Review of a minibinder against a ketosteroid isomerase-like protein from Weeksellaceae

Target sequence: MMITKKCVLPAIILGSLFLGGNNVKAQSKQEVSSAVTRKVFEHHMMAFSKGDVDETLKDYAEDAVIIVEGVNEKGYVKGLKEIKKQFETVYKDYFPPATTNLKVKTVTIVGEVAYLTWETSKTDFTTDTYIIRNGKIVAQTFAAKFK

Starting binder sequence: MSEEGVEFSPEDLEFLEQLARPLMIIAYLPSKHMGVPVEEIIEELAKTLAKLLGAESPKGEERIKEILERGRAGVEEAVEEAEAEEAAQ

Predicted structure:
């Protein structure tokens, strides 16, 4: 993984995916898990769009880990207290919702994993991945390639 | 007496084993989209996980890599199926 020093959270996605018609495809274990994953991911994007730290934190498990290089010497942020501090900095300094013009490029849901790519004027490629269990993010990675 | 072997607690081993598949998905997707060999991403994940679990050493990293590799089977297929479903929207 290409890991950078300036790890920040991703783009705003509004609205829902609509598959249309009468097809229901939540038959496999992966499809059922993907539906739960997508719901948590969509809430997380909505909380990000508002810059709402408390709402953002509702998505994380108590002992969740965000794996980021360059945030500190350890390469990760663990637990709600430290994750809160991270998002306070993100929403204040790095990606304030009112002035951030993020463009979502892809969203891929694979069972319990949500994968997001996005860009800004400062990045060629930015990605987040989330592992979601029991309705909560238990692990996350962030990586960016700055221009 | 054991020498420099790395032994994880049962809790840490279960954590790694239960997350091996999703972590391989996490390695495979950026590898595919960024063109970075998946092995390089797995090595970085293993280094960070070794720090998290207090096993920061070449042997600890290698042990974590071995456990993560147990989750590789079927990952490429699952990703391809999921991406095909997203593209059909």
């Amino acid at each position: 993984m290409m890991i950078t020093k300036k790890c920040v959270l991703p783009a705003i996605i509004l609205g829902s995916l609509f598959l249309g018609g009468n097809n229901v495809k939540a038959q496999s274990k992966q499809e059922v898990s993907s539906a739960v994953t997508r719901k948590v991911f969509e809430h997380h994007m909505m909380a990000f769009s508002k810059g709402d730290v408390d709402e953002t934190l509702k998505d994380y498990a108590e002992d969740a880990v965000i794996i980021v290089e360059g945030v500190n010497e350890k390469g990760y942020v663990k637990g709600l207290k430290e994750i809160k501090k991270q998002f306070e900095t993100v929403y204040k300094d790095y990606f304030p919702p009112a002035t951030t013009n993020l463009k979502v490029k892809t969203v891929t849901i694979v069972g319990e994993v949500a994968y997001l790519t996005w860009e800004t004027s400062k990045t060629d490629f930015t990605t987040d991945t989330y592992i979601i269990r029991n309705g909560k993010i238990v692990a996350q990675t962030f990586a960016a390639k700055f221009k | 007496m054991s020498e420099e072997g790395v032994e994880f607690s049962p809790e840490d081993l279960e954590f790694l084993e239960q997350l091996a598949r999703p972590l391989m998905i996490i390695a495979y997707l950026p590898s595919k989209h960024m063109g970075v060999p998946v092995e390089e991403i797995i090595e970085e994940l293993a280094k960070t996980l070794a720090k998290l679990l207090g096993a920061e050493s070449p042997k600890g990293e290698e042990r974590i890599k071995e456990i993560l590799e147990r989750g590789r089977a079927g990952v490429e297929e699952a990703v391809e199926e999921a991406e095909a479903e997203e593209a059909a929207q």

The site lay mostly on the target's strands. Binder helix 1 covered a largely nonpolar stretch that included target Val110, Val113, Tyr115, Phe125 and Ile131. Helix 2 rested on target Val65, Ile67 and Tyr76, while helix 4 reached target Val110 and formed a salt bridge with target Arg38. All structures and binding effects here were model predictions, and experiments might show otherwise.

Each design was compared with its parent, the best design up to that point, and its mutations were carried forward only if it improved on that parent.

1. L19E+A82W was a predicted impairment to binding. In the parent, binder Leu19 grazed target Ile131 and Arg133, and binder Ala82 sat against target Val110. The variant could not be placed reliably, so a charge beside a nonpolar patch and an oversized ring were only possible causes.

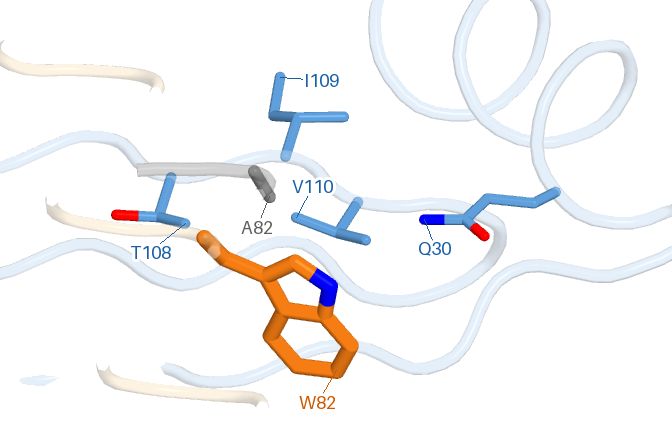
A82W near target Thr108, Ile109 and Val110, with the old side chain in gray, the new one in orange and target residues in blue. Dashes in these pictures mark polar contacts in a single prediction; the text follows the consensus of the predictions, so the two can differ.

2. Relative to the parent, L23K+H33L was predicted to bind worse. Binder Leu23 had rested on target Ile131, and binder His33 on target Tyr115. No dependable pose emerged; either charging a hydrophobic contact or removing the ring beside the tyrosine could have hurt.

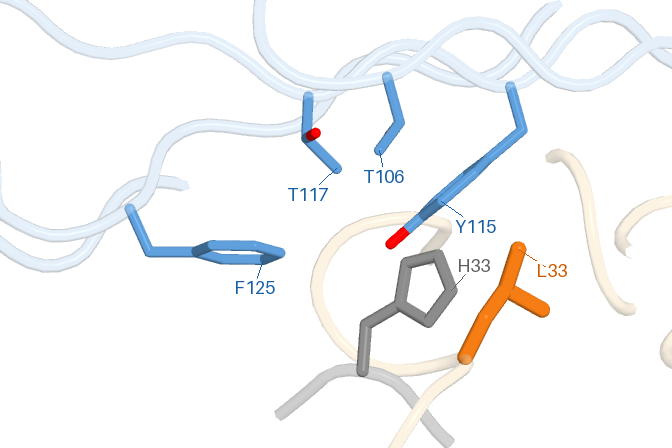
H33L, overlaid on the parent's pose, with target Thr106, Tyr115 and Phe125.

3. L19Q+K51H+L52R appeared to compromise predicted binding. Binder Leu52 had nestled against target Val65 and Tyr76, whereas binder Leu19 and Lys51 made only glancing contacts. Arginine seemed a poor match for that nonpolar pair, but the new pose was uncertain and no mutation was isolated.

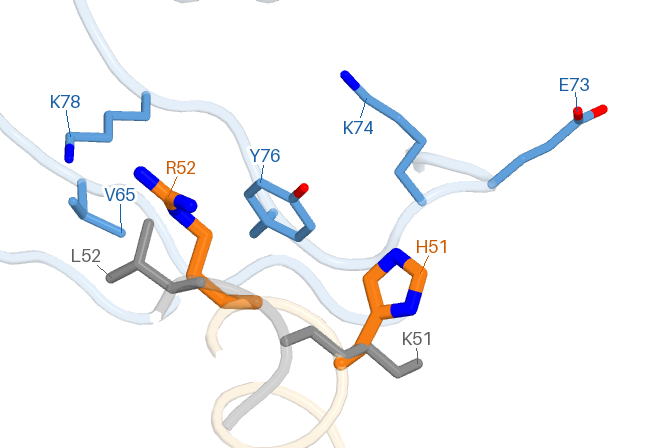
K51H+L52R with target Val65, Glu73, Lys74 and Tyr76.

4. L29N+V36M+V79Y was a predicted setback. Binder Leu29 had lain against target Thr108 and Tyr115, and binder Val79 against target Val110; binder Val36, in a loop, had no lasting contact. With no trustworthy pose, lost hydrophobic contact at position 29 and crowding at 79 remained conjectures.

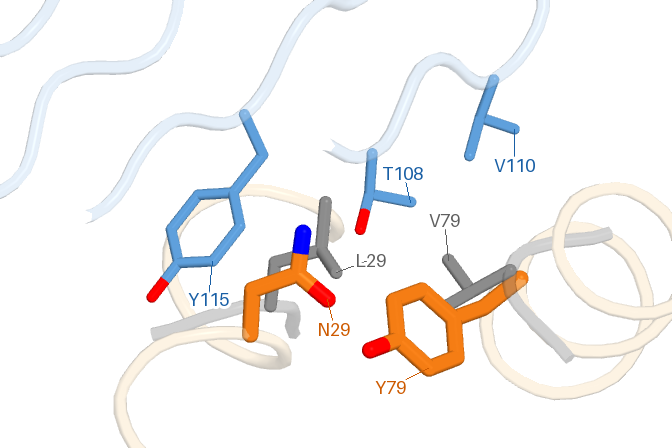
L29N+V79Y with target Thr108, Val110 and Tyr115.

5. Compared with the parent, M34Q+L45Y was expected to bind about the same. Binder Met34 had contacted target Phe125, while its replacement merely brushed target Tyr115. Binder Tyr45 settled against target Thr141, which leucine had hardly reached. A loss and a gain may have cancelled.

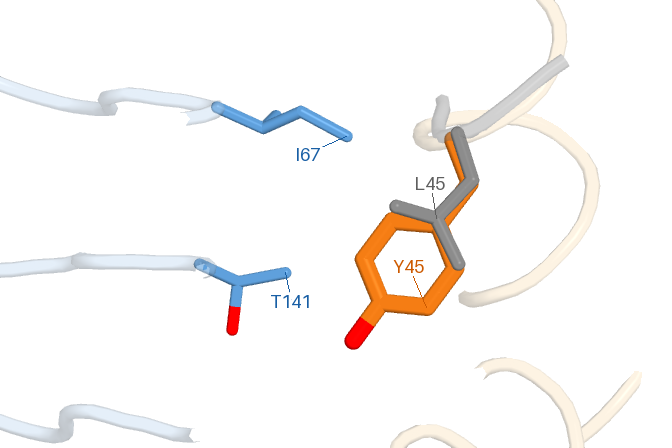
L45Y with target Ile67 and Thr141.

6. Q89M appeared neutral in the predictions. Neither glutamine nor methionine at the binder's last position held a steady contact with the target, consistent with the lack of effect.

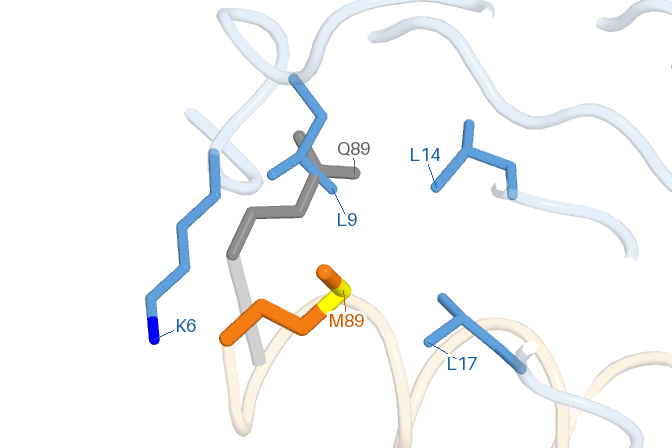
Q89M, with the parent overlaid on the new pose, near target Lys6, Leu9, Leu14 and Leu17.

7. I41L+L45F was a predicted wash. Binder position 41 made no lasting contact with either side chain, while binder Phe45 met target Thr141. The pose shifted, and binder Ala78 gained a backbone hydrogen bond to target Gln30. These additions brought no evident benefit, and the starting design remained the parent.

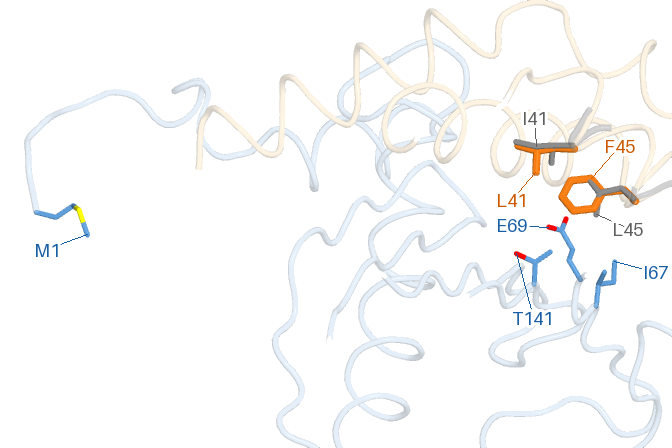
I41L+L45F with target Ile67, Glu69 and Thr141.

8. Relative to the parent, Q18S+L45F was predicted to bind better. Binder Ser18, in helix 1, kept the backbone hydrogen bond to target Arg133 and added another through its hydroxyl. Binder Phe45 again met target Thr141, and the pose shifted. Since L45F had brought no gain alongside I41L, the new bond was a plausible contributor, though Q18S was never tested alone. Both mutations were carried forward.

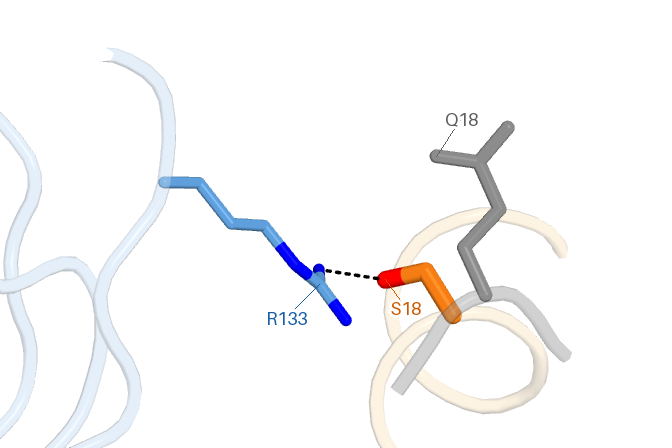
Q18S with target Arg133.

9. L19E+I25M appeared to compromise modelled binding severely. Binder Leu19 had skimmed target Ile131, Arg133 and Ala139, and binder Ile25 had fitted against target Val110 and Val113. The variant had no reliable pose. L19E had now featured in two setbacks, suggesting that charge suited this spot poorly, but each time another mutation came with it.

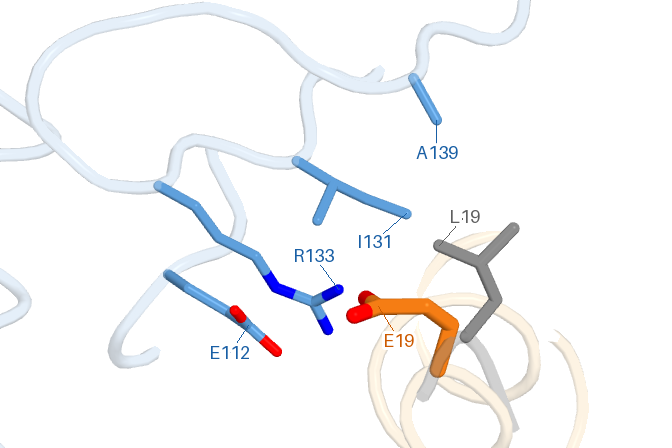
L19E, overlaid on the parent's pose, with target Glu112, Ile131, Arg133 and Ala139.

10. S18T+I25Q+A82G was a large predicted impairment. It altered binder Ser18, the partner of target Arg133, along with binder Ile25 and Ala82, which both touched target Val110. The new contacts could not be established. A polar amide facing valines, or a helix loosened by glycine, might have contributed.

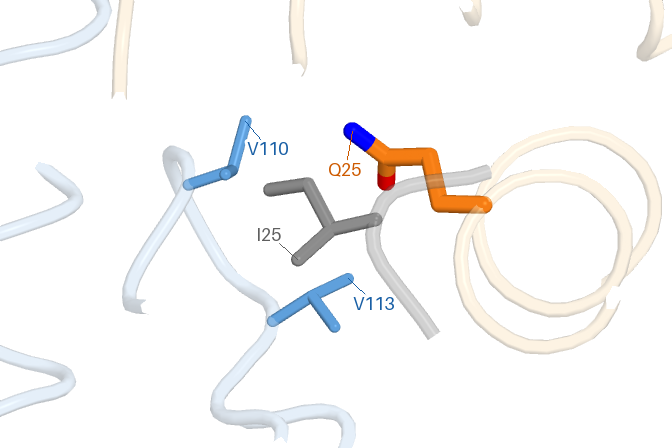
I25Q with target Val110 and Val113.

11. Against the parent, L29Y+V79I+E83L was computed to bind worse. Binder Leu29 had contacted target Thr108 and Tyr115, while binder Val79 and Glu83 only grazed the surface. Tyrosine may have been too bulky at position 29, but no pose was firm enough to show this.

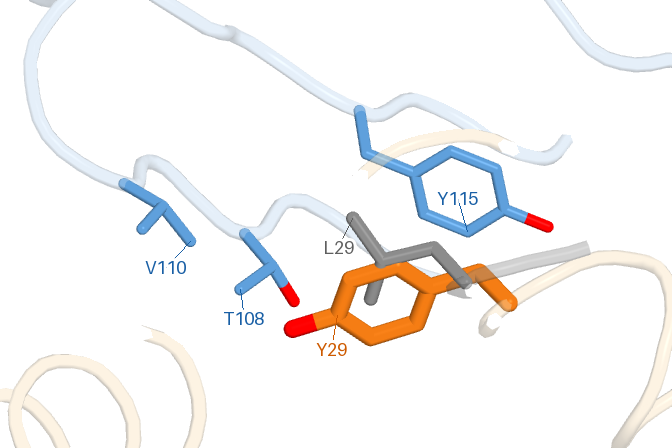
L29Y with target Thr108, Val110 and Tyr115.

12. P30E appeared to boost predicted binding greatly. Binder Pro30 had leaned on target Tyr115; the glutamate instead formed a hydrogen bond with target Thr141. The pose shifted, and binder Glu44 no longer sat near the like charge of target Glu69. The gain belonged to this one mutation, and could have reflected the new bond, reduced repulsion or a more regular helix 1 without this proline. This design became the parent.

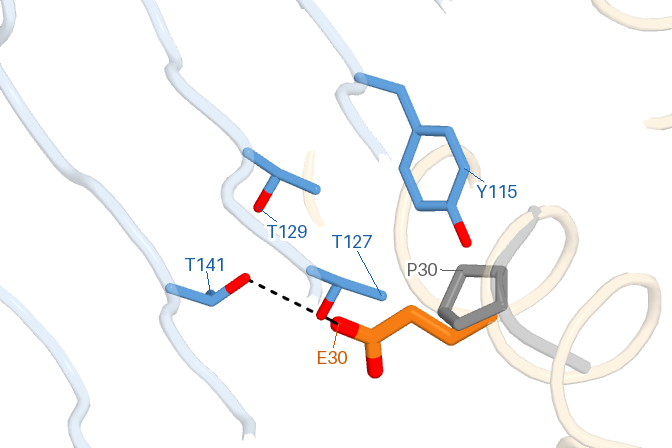
P30E with target Tyr115, Thr127, Thr129 and Thr141.

13. E30N+M34A was a predicted improvement. Binder Asn30 traded the bond to target Thr141 for both a hydrogen bond and close contact with target Tyr115, whose hydroxyl and ring can each engage an amide. Binder Ala34 still reached target Phe125. Elsewhere, binder Leu52 regained target Val65, although binder Ile26 lost target Thr141 and binder Glu44 again approached target Glu69. Both mutations were kept, their separate effects unknown.

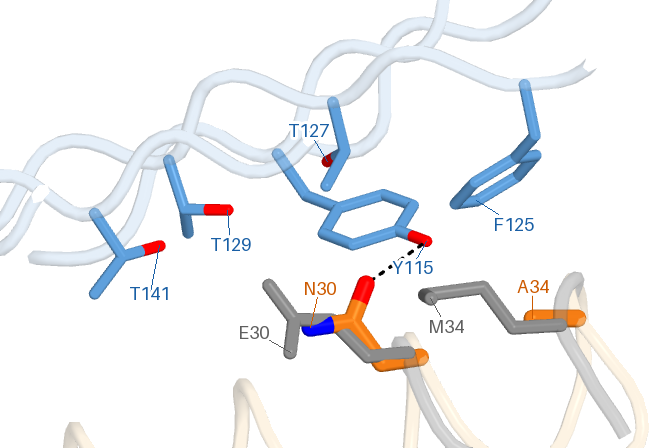
E30N+M34A with target Tyr115, Phe125 and Thr141.

14. Relative to the parent, L19A+H33Y was expected to bind far worse. Binder His33 had fitted against target Thr106 and Tyr115, and binder Leu19 had lightly touched the patch around target Ile131. No credible pose was found. Alanine may have left a gap, or tyrosine may have overfilled the histidine's place.

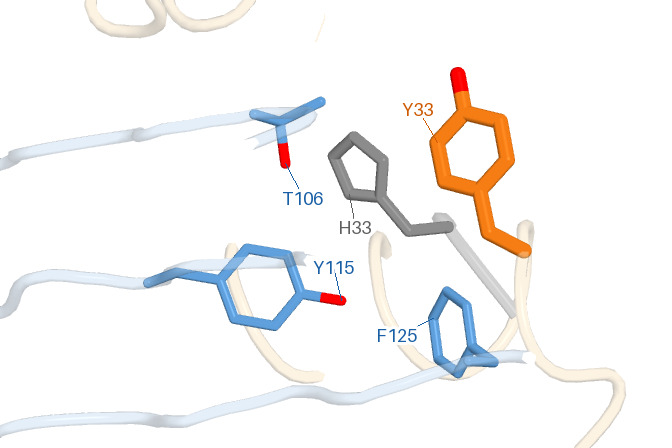
H33Y with target Thr106, Tyr115 and Phe125.

15. F15W+E44S+T48V appeared to strengthen computed binding. In helix 2, binder Ser44 replaced the like-charge approach to target Glu69 with a hydrogen bond. Binder Val48 retained target Ile67, Gly75 and Tyr76 and added target Glu69, while binder Trp15 touched target Val65 less than phenylalanine had. Binder Ile26 recovered target Thr141, and binder Lys51 met target Lys74. Relief of repulsion was a reasonable but unisolated explanation, and all three mutations were carried forward.

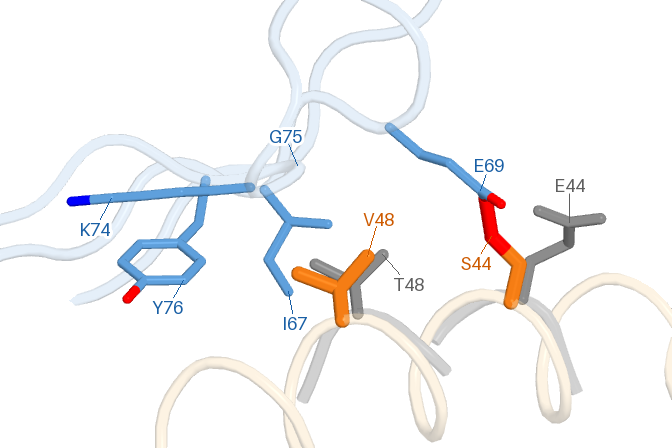
E44S+T48V with target Ile67, Glu69, Gly75 and Tyr76.

16. N30S+L52F was a predicted impairment. Binder Ser30 lost the hydrogen bond to target Tyr115 and scarcely reached it, perhaps being too short. Binder Leu29 lost its backbone bond to that tyrosine, binder Ile26 lost target Thr141, and binder Glu81 neared the like charge of target Glu31. Binder Phe52 kept leucine's contacts and added target Lys78, and binder Trp15 closed on target Val65, apparently without making up the deficit.

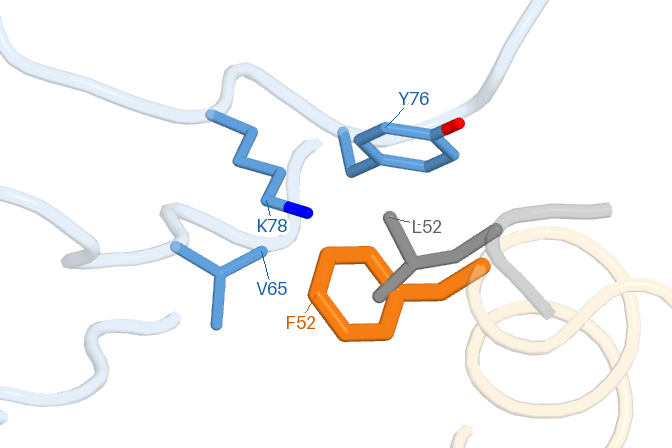
L52F with target Val65, Tyr76 and Lys78.

17. Compared with the parent, P22A+L23A+L29M was predicted to bind far worse. Binder Ala22 kept target Ile131 but lost target Glu112, and binder Ala23 no longer held target Ile131. Binder Met29 touched target Thr108 and Tyr115 but lacked the backbone bond to the latter. Binder Ile26 also lost target Val113 and Thr141, suggesting that helix 1 had loosened broadly.

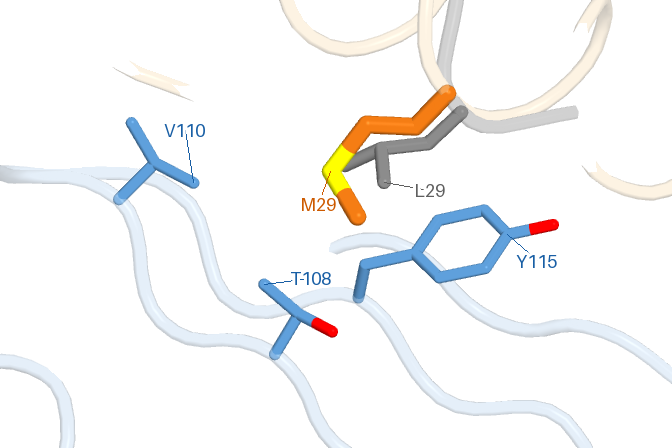
L29M with target Thr108, Val110 and Tyr115.

The best overall was design 15, which carried F15W+Q18S+P30N+M34A+E44S+L45F+T48V. It was predicted to bind far better than the start, with a confidently modelled interface.

Final binder sequence: MSEEGVEFSPEDLEWLESLARPLMIIAYLNSKHAGVPVEEIIESFAKVLAKLLGAESPKGEERIKEILERGRAGVEEAVEEAEAEEAAQ

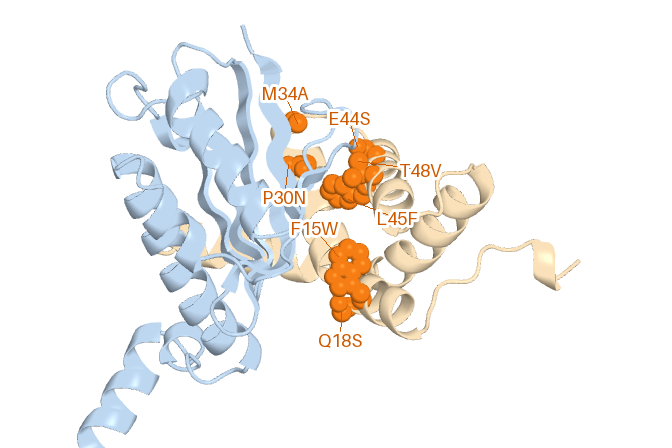
The final complex, with the target in pale blue, the binder in pale orange and side chains that differ from the start as orange spheres.

The predictions favored a nonpolar face on helix 1: binder Leu19, Pro22, Leu23, Ile25 and Ile26 over target Val110, Val113 and Ile131, then binder Leu29 and His33 against target Tyr115. Alanine sufficed at binder position 34. Binder Phe45, Val48 and Leu52 extended the nonpolar surface along helix 2, while binder Ala82 and Glu86 held helix 4 to target Val110 and Arg38.

They also favored well-placed hydrogen bonds. The clearest case was binder position 30, best served by a polar side chain long enough to reach target Thr141 or Tyr115. Serines at binder positions 18 and 44, facing target Arg133 and Glu69, belonged to improved designs too. The changes to avoid, all judged only in combinations, were charged or polar replacements on the nonpolar face, trimming its leucines to alanine, and replacing binder Leu29, His33 or Ala82.